A tyrosine on a strand of the peptidoglycan-binding protein CsiV, from Alcanivorax, marks the target site, alongside the methionines of a neighbouring helix and several charged residues. The binder is an 86-residue minibinder that meets this surface mainly through its second helix. All structures and binding effects are computed rather than measured, and may be mistaken.

Target sequence: MHRALLFVALILLGNSAMAQRWYQVEVLVFAHNNTSNEERWAAGLQPRYASQAITIGQPESNELADPDAIARGAWLPLPQDDEVLRYMLERMESSGKYRELYHAAWQQPIGSETDTLPIYIRGDQMLINEGANVPELEGTLQFSKSRYLHVKPQVWFNTESNGERLYVKIDEKRRLTGHQIYYFDHGLFGMLIRITQA

Starting binder, the first baseline: MTLEERRERLLRIVARIMNHVQDNAGGLSRDTFDDLFADFLDLRHAIRNARSQEELDVLARELDAFLAEARRHVRFSPEAIRRIFA

Computed backbone of the complex, before any changes:
């Protein structure tokens, strides 16, 4: 009995050192339709993001991604029925004021900033921009946890403003203080991020 | 104040209100958050597309109503209110 109790205690203590907390992440990016064109936006921005990002849907292509996390299903799109923001998106699109640019949910572990890789997201729409075929929406999201969860986005939208094609971006780092939906605002598009502990 | 200046001011105020709601939503139900966010988006869209001072007068009253509704669910200190309207 004494040796069995000690053995169980050692197993429980050892397991805590190997575990990271898992989260369900849902990202919805949408365009603002029919925006006033009196605003001016910086020209000449080009997408930039971390070179070692994990591509959602293809985590095995990143040699640095944790293979145990991949085996447990990390960084793979969940079925649409698991997308909690789907109802809100339907309300938004039915108004005619907004258009989906990207929507996916997945699960992943989140650790410290030095232990996490950015996540690459890419919308389905492709455009011709100066002779090249480029995504309408792409970027990275880096999630980390210290006392609080944090997200560091670098998300680019290729759009048209005042007859000119240009990139605009969301790159505002944000501390996430709860289990709520977080809105990142820009004049031409917006992003909702929902993070819940899995 | 010009139409453009007033539009931008109202956009800043409504965004600051919604940021405060997001940052202080610890006891907020999902349904209440979703309703506040939908109202925020509608108001933001209407302000951005307003074409006259008369339209902005109406939207300023709707912004006041949005704040009043948000205050029913989330605490806004006097300091927060001053920052929002600064």
């Amino acid at each position: 009995m004494h040796r069995a109790l000690l053995f169980v205690a050692l197993i429980l203590l050892g397991n805590s050192a190997m575990a990271q907390r898992w989260y369900q992440v849902e990202v919805l990016v949408f365009a603002h339709n029919n925006t006033s064109n009196e605003e001016r936006w910086a020209a000449g921005l080009q997408p930039r993001y971390a070179s070692q990002a994990i591509t959602i849907g293809q985590p095995e292509s990143n040699e640095l991604a944790d293979p145990d996390a991949i085996a447990r299903g990390a960084w793979l799109p969940l079925p649409q029925d698991d997308e909690v923001l789907r109802y809100m998106l339907e309300r938004m699109e039915s108004s005619g004021k907004y258009r989906e640019l990207y929507h996916a949910a997945w699960q992943q572990p989140i650790g410290s900033e030095t232990d996490t890789l950015p996540i690459y997201i890419r919308g389905d729409q492709m455009l011709i921009n100066e002779g090249a075929n480029v995504p309408e929406l792409e970027g990275t999201l880096q999630f980390s946890k210290s006392r609080y969860l944090h997200v560091k986005p670098q998300v680019w939208f290729n759009t048209e403003s005042n007859g000119e094609r240009l990139y605009v971006k969301i790159d505002e780092k944000r501390r996430l203080t709860g289990h709520q939906i977080y809105y990142f605002d820009h004049g031409l598009f917006g992003m909702l991020i929902r993070i819940t502990q899995a | 104040m010009t139409l453009e200046e007033r539009r931008e001011r109202l956009l800043r105020i409504v965004a600051r209100i919604m940021n405060h709601v997001q940052d202080n939503a610890g006891g907020l139900s999902r349904d209440t958050f979703d309703d506040l966010f939908a109202d925020f988006l509608d108001l933001r869209h209407a302000i951005r597309n307003a074409r006259s001072q008369e339209e902005l007068d109406v939207l300023a009253r709707e912004l006041d109503a949005f704040l009043a509704e948000a205050r029913r669910h989330v605490r806004f200190s006097p300091e927060a209110i001053r920052r929002i309207f600064a």

## Variant 1: R to P at position 30

Binder R30, in helix 2, lies near the like charge of target R194. Proline probably leaves the binder holding the target about as tightly, and the baseline stays. P30 makes no lasting contact, so any relief from repulsion appears small or offset.

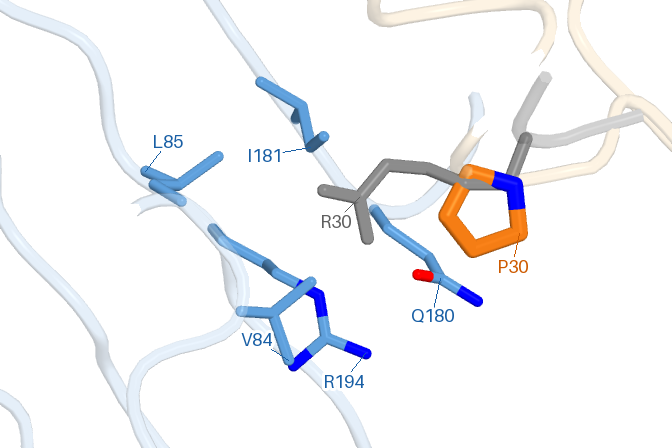
R to P at position 30 near target V84, L85, Q180, I181 and R194, with the old side chain gray, the new one orange and target residues blue. Dashes in these pictures mark polar contacts in a single prediction; the discussion ignores those that don't recur across predictions.

## Variant 2: F to M at position 40

Binder F40, in helix 2, rests against the site's tyrosine, Y183. After replacement with methionine, predicted affinity is about the same, and F40 stays. M40 keeps that contact, while binder R48 gains a hydrogen bond to the backbone of target G187. An aromatic ring seems dispensable here.

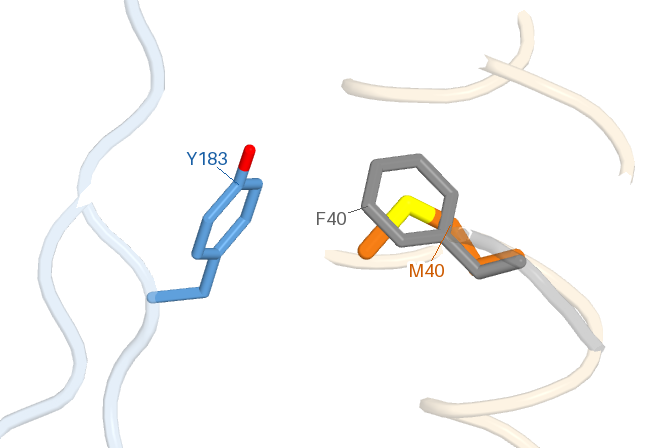
F to M at position 40, beside target Y183.

## Variant 3: D to N at position 42

Binder D42, in helix 2, forms a salt bridge with target K97. Asparagine is a probable impairment and is dropped. The variant cannot be placed reliably on the target. Since asparagine is similar in size but neutral, the lost charge is a plausible cause.

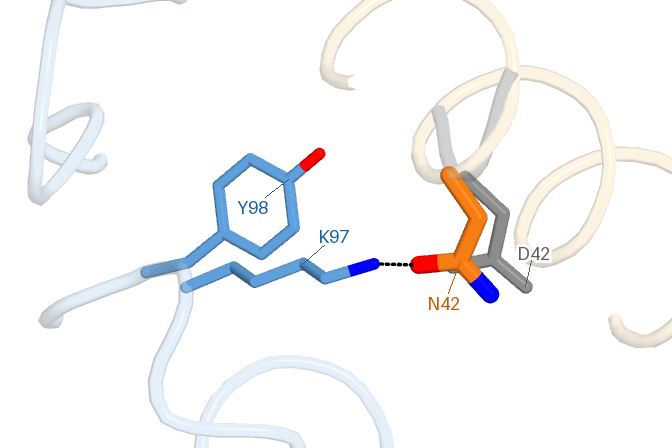
D to N at position 42, with target K97 and Y98.

## Variant 4: F to W at position 37

Binder F37, in helix 2, sits among target M88, Y183 and L192. The tryptophan variant is predicted to bind more loosely than the baseline and is set aside. Its bound arrangement is uncertain, but the larger ring may not fit this hydrophobic patch.

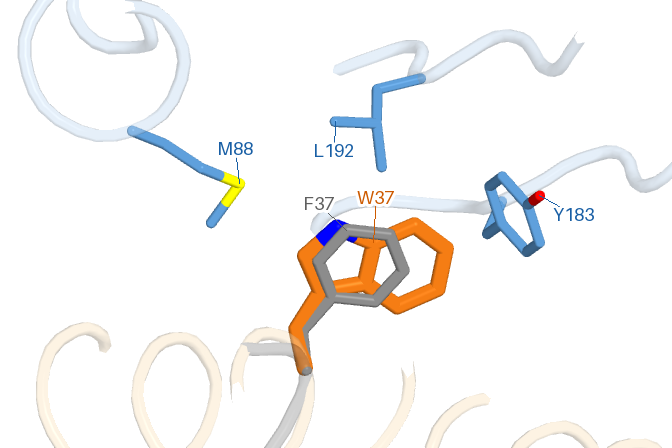
F to W at position 37, overlaid on the baseline pose with target M88, Y183 and L192.

## Variant 5: E to D at position 4

Binder E4, in helix 1, has no persistent target contact. Aspartate keeps predicted affinity essentially unchanged, and the baseline stands. D4 also lacks a partner, which probably explains why shortening the side chain matters little.

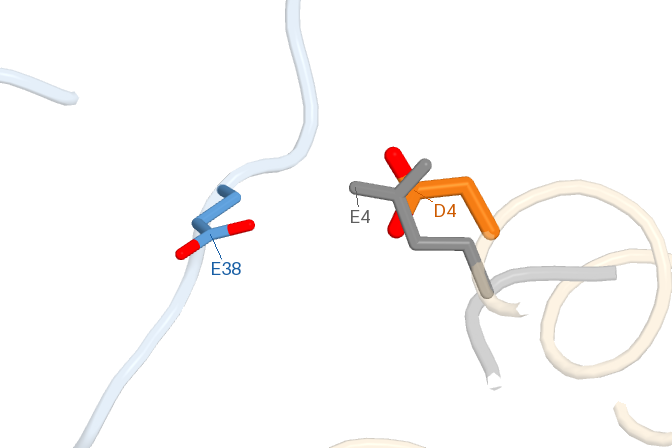
E to D at position 4, with target E38.

## Variant 6: R to I at position 48

Binder R48, in helix 2, forms a salt bridge with target E39. Isoleucine is expected to leave the binder holding less tightly and is not kept. No dependable bound structure emerges. Losing the charge pair could contribute, but that alone is not established as the cause.

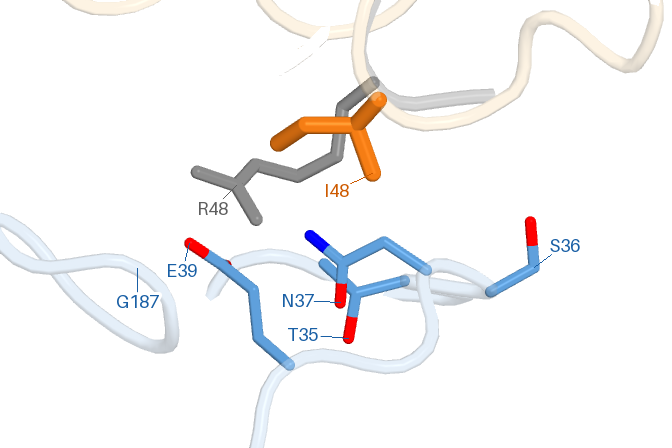
R to I at position 48, with target T35, S36, N37, E39 and G187.

## Variant 7: F to K at position 37

Lysine replaces the binder ring that contacts target M88, Y183 and L192. After this replacement, computed affinity is far lower, and F37 stays. The variant has no well-defined placement. Burying a charge among these largely nonpolar side chains is presumably costly.

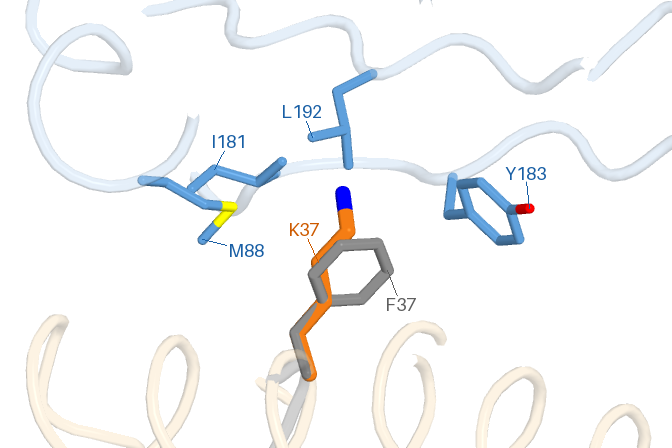
F to K at position 37, overlaid on the baseline pose with target M88, I181, Y183 and L192.

## Variant 8: R to V at position 48

Valine replaces the binder arginine paired with target E39. The prediction is a probable wash, and R48 remains. V48 only grazes target S36, so the salt bridge appears dispensable. The contacts do not explain why valine is tolerated when the similar isoleucine is not.

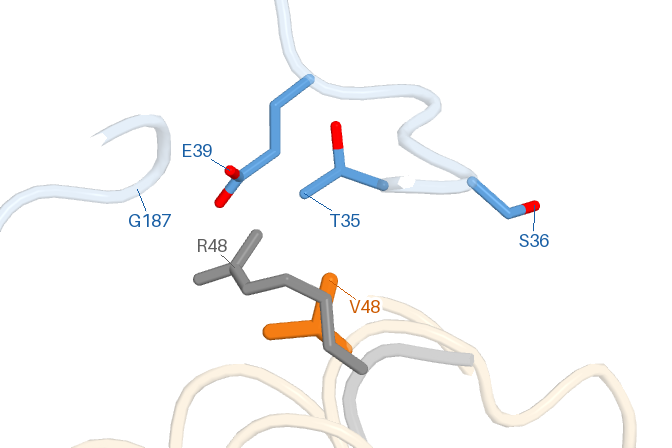
R to V at position 48, with target T35, S36, E39 and G187.

## Variant 9: N to D at position 19

Binder N19, in helix 1, makes marginal contact with target R174. The aspartate variant is predicted to bind more tightly and becomes the baseline. D19 forms a salt bridge with R174, the likely source of the gain. Elsewhere, binder L41 and R44 lose their packing against target F30 and H32, respectively.

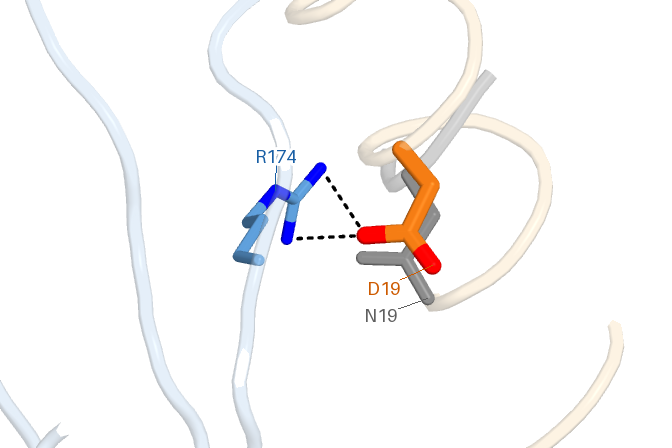
N to D at position 19, beside target R174.

## Variant 10: D to H at position 23

Binder D23, in helix 1, also pairs with target R174 and makes a backbone hydrogen bond to target T177. Histidine lowers predicted affinity and is dropped. H23 merely brushes target R174 and H179, although binder R44 regains packing against target H32. A mostly neutral ring is probably a poorer partner for arginine than a carboxylate is.

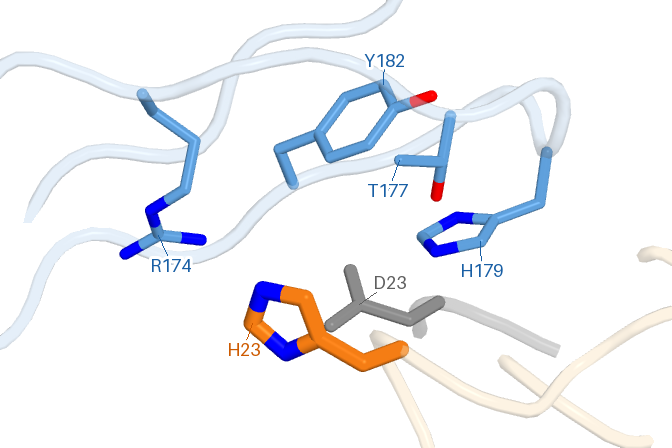
D to H at position 23, with target R174, T177, H179 and Y182.

## Variant 11: F to Q at position 37

Glutamine replaces binder F37 amid target M88, Y183 and L192. This is expected to leave the binder holding far less tightly, so the baseline stays. The binding geometry is unresolved. With lysine and neutral glutamine both far worse, the shared problem seems to be a polar group in place of a well-fitting hydrophobic ring.

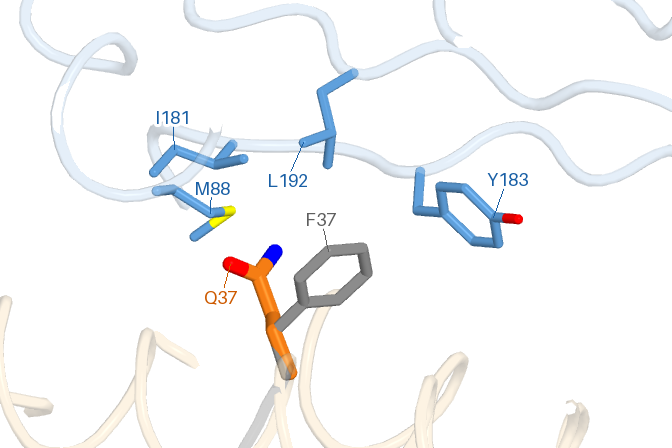
F to Q at position 37, overlaid on the baseline pose with target M88, I181, Y183 and L192.

## Variant 12: G to A at position 26

Binder G26 lies in a loop without a stable target contact. Alanine probably makes no difference and is not adopted. A26 lightly touches target G178 and H179, apparently too little to matter.

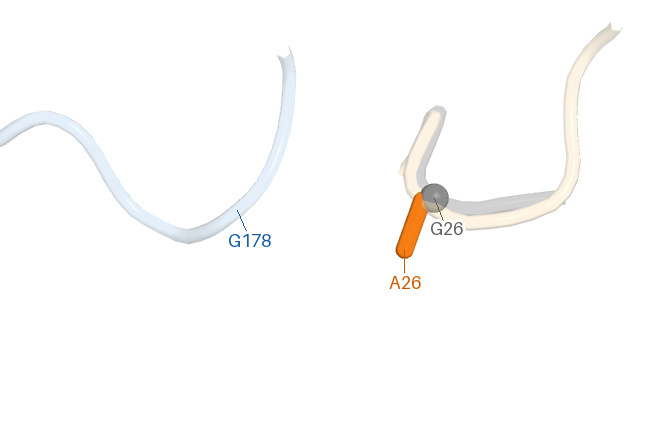
G to A at position 26, near target G178.

## Variant 13: A to I at position 38

Binder A38, in helix 2, scarcely reaches target R91. Isoleucine is a large predicted improvement and joins D19 in the baseline. I38 nestles against M88, R91 and M92 on the target helix, where its branched side chain likely covers nonpolar surface that alanine leaves open.

Other contacts shift too. Binder L41 gains packing with target Y183, and binder D42 gains hydrogen bonds to target Y98. Binder D23 loses its salt bridge with target R174, while binder A25 and R30 lose packing with target H179 and V84, respectively.

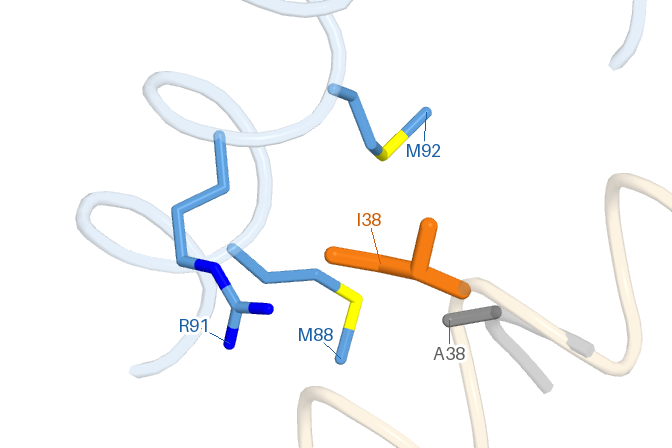
A to I at position 38, with target M88, R91 and M92.

## Variant 14: R to H at position 44

Binder R44, in helix 2, lies against target Y183 and D185 and forms a salt bridge with the latter. The histidine variant is modelled as tighter than the baseline and is carried forward. H44 keeps both packing contacts without the bridge. Binder R48 now presses against target D185 and H186, while binder R51 loses a salt bridge with target E38. The compact ring may give R48 room to settle.

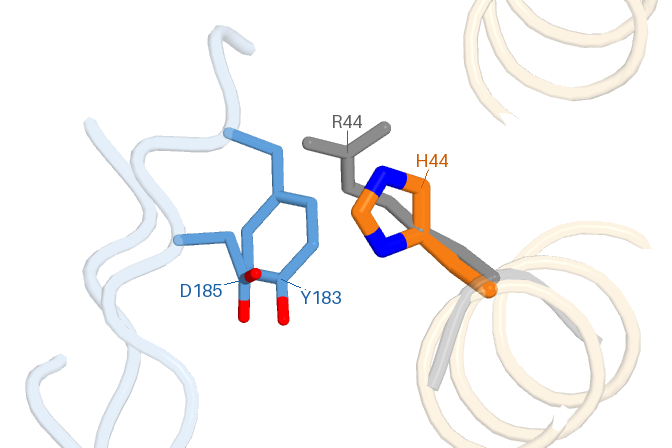
R to H at position 44, with target Y183 and D185.

## Variant 15: L to E at position 41

Binder L41, in helix 2, contacts target M92 and Y183 and makes a backbone hydrogen bond to target Y98. Glutamate lowers computed affinity and is dropped. E41 touches M92, Y183 and also target L192, but the hydrogen bond disappears. Binder R30 and D31 gain contacts with target Y87, and D31 with target R91, while binder R48 loses packing with target G187. The cost of burying a carboxylate probably outweighs the additions.

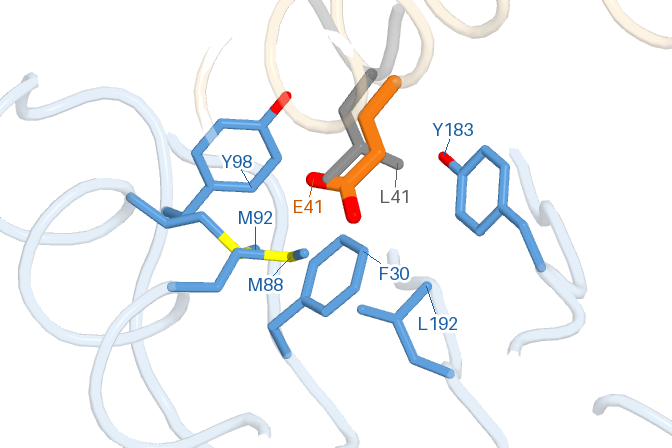
L to E at position 41, with target F30, M88, M92, Y98, Y183 and L192.

## Variant 16: L to Y at position 41

Tyrosine replaces the same binder leucine beside target M92 and Y183. It is predicted to leave the binder holding less tightly, and L41 stays. Y41 contacts target F30, M92, Y98, Y183, D185 and L192 and hydrogen-bonds to target H32. Among other gains and losses, binder D42 loses its backbone hydrogen bond to Y98, and binder H45 its hydrogen bond to H32. The bulky ring may reach more of the target at the expense of its neighbours' fit.

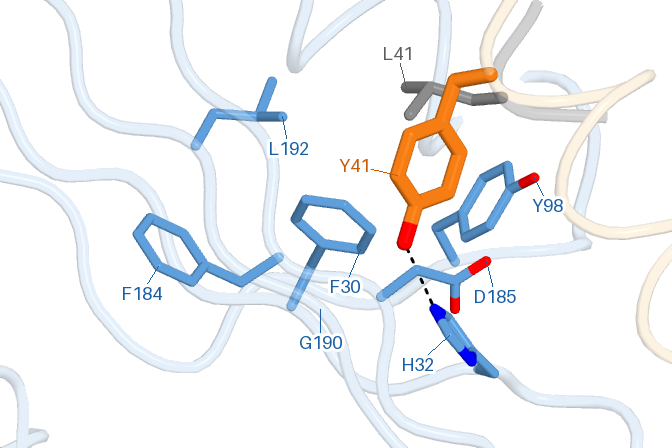
L to Y at position 41, with target residues including F30, H32, Y98, D185 and L192.

## The resulting design

The best design is variant 14, which carries N to D at position 19, A to I at position 38 and R to H at position 44. It is predicted to bind far better than the start, and its interface is modelled with confidence.

Final binder: MTLEERRERLLRIVARIMDHVQDNAGGLSRDTFDDLFIDFLDLHHAIRNARSQEELDVLARELDAFLAEARRHVRFSPEAIRRIFA

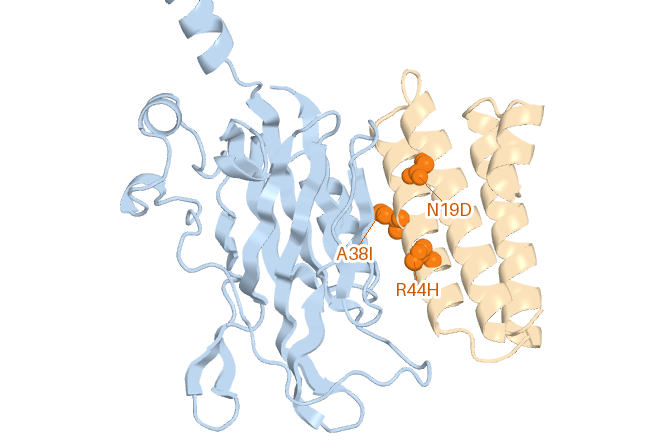
The final complex, with the target pale blue, the binder pale orange and side chains that differ from the start as orange spheres.

## What the predictions favor

The predictions favor a closely fitted hydrophobic face on binder helix 2, where F37, I38 and L41 together cover target M88, M92, I181, Y183 and L192. Position 37 does best with phenylalanine, position 38 with isoleucine over alanine, and position 41 with leucine. Position 40 accepts phenylalanine or methionine.

Around this core, acidic side chains are favored at binder position 42, facing target K97, and at positions 19 and 23. The latter two pair with target R174 when tested, but contact target H179 in the final model, so those salt bridges are not fixed features. Histidine is preferred to arginine at binder position 44. The replacements tried at positions 4, 26 and 30 matter little.

In the binder, the predictions argue against lysine or glutamine at position 37 above all, and also against larger rings at 37 or 41, a buried acid at 41, loss of the acid at 23 or 42, and isoleucine at 48, where arginine or valine serves.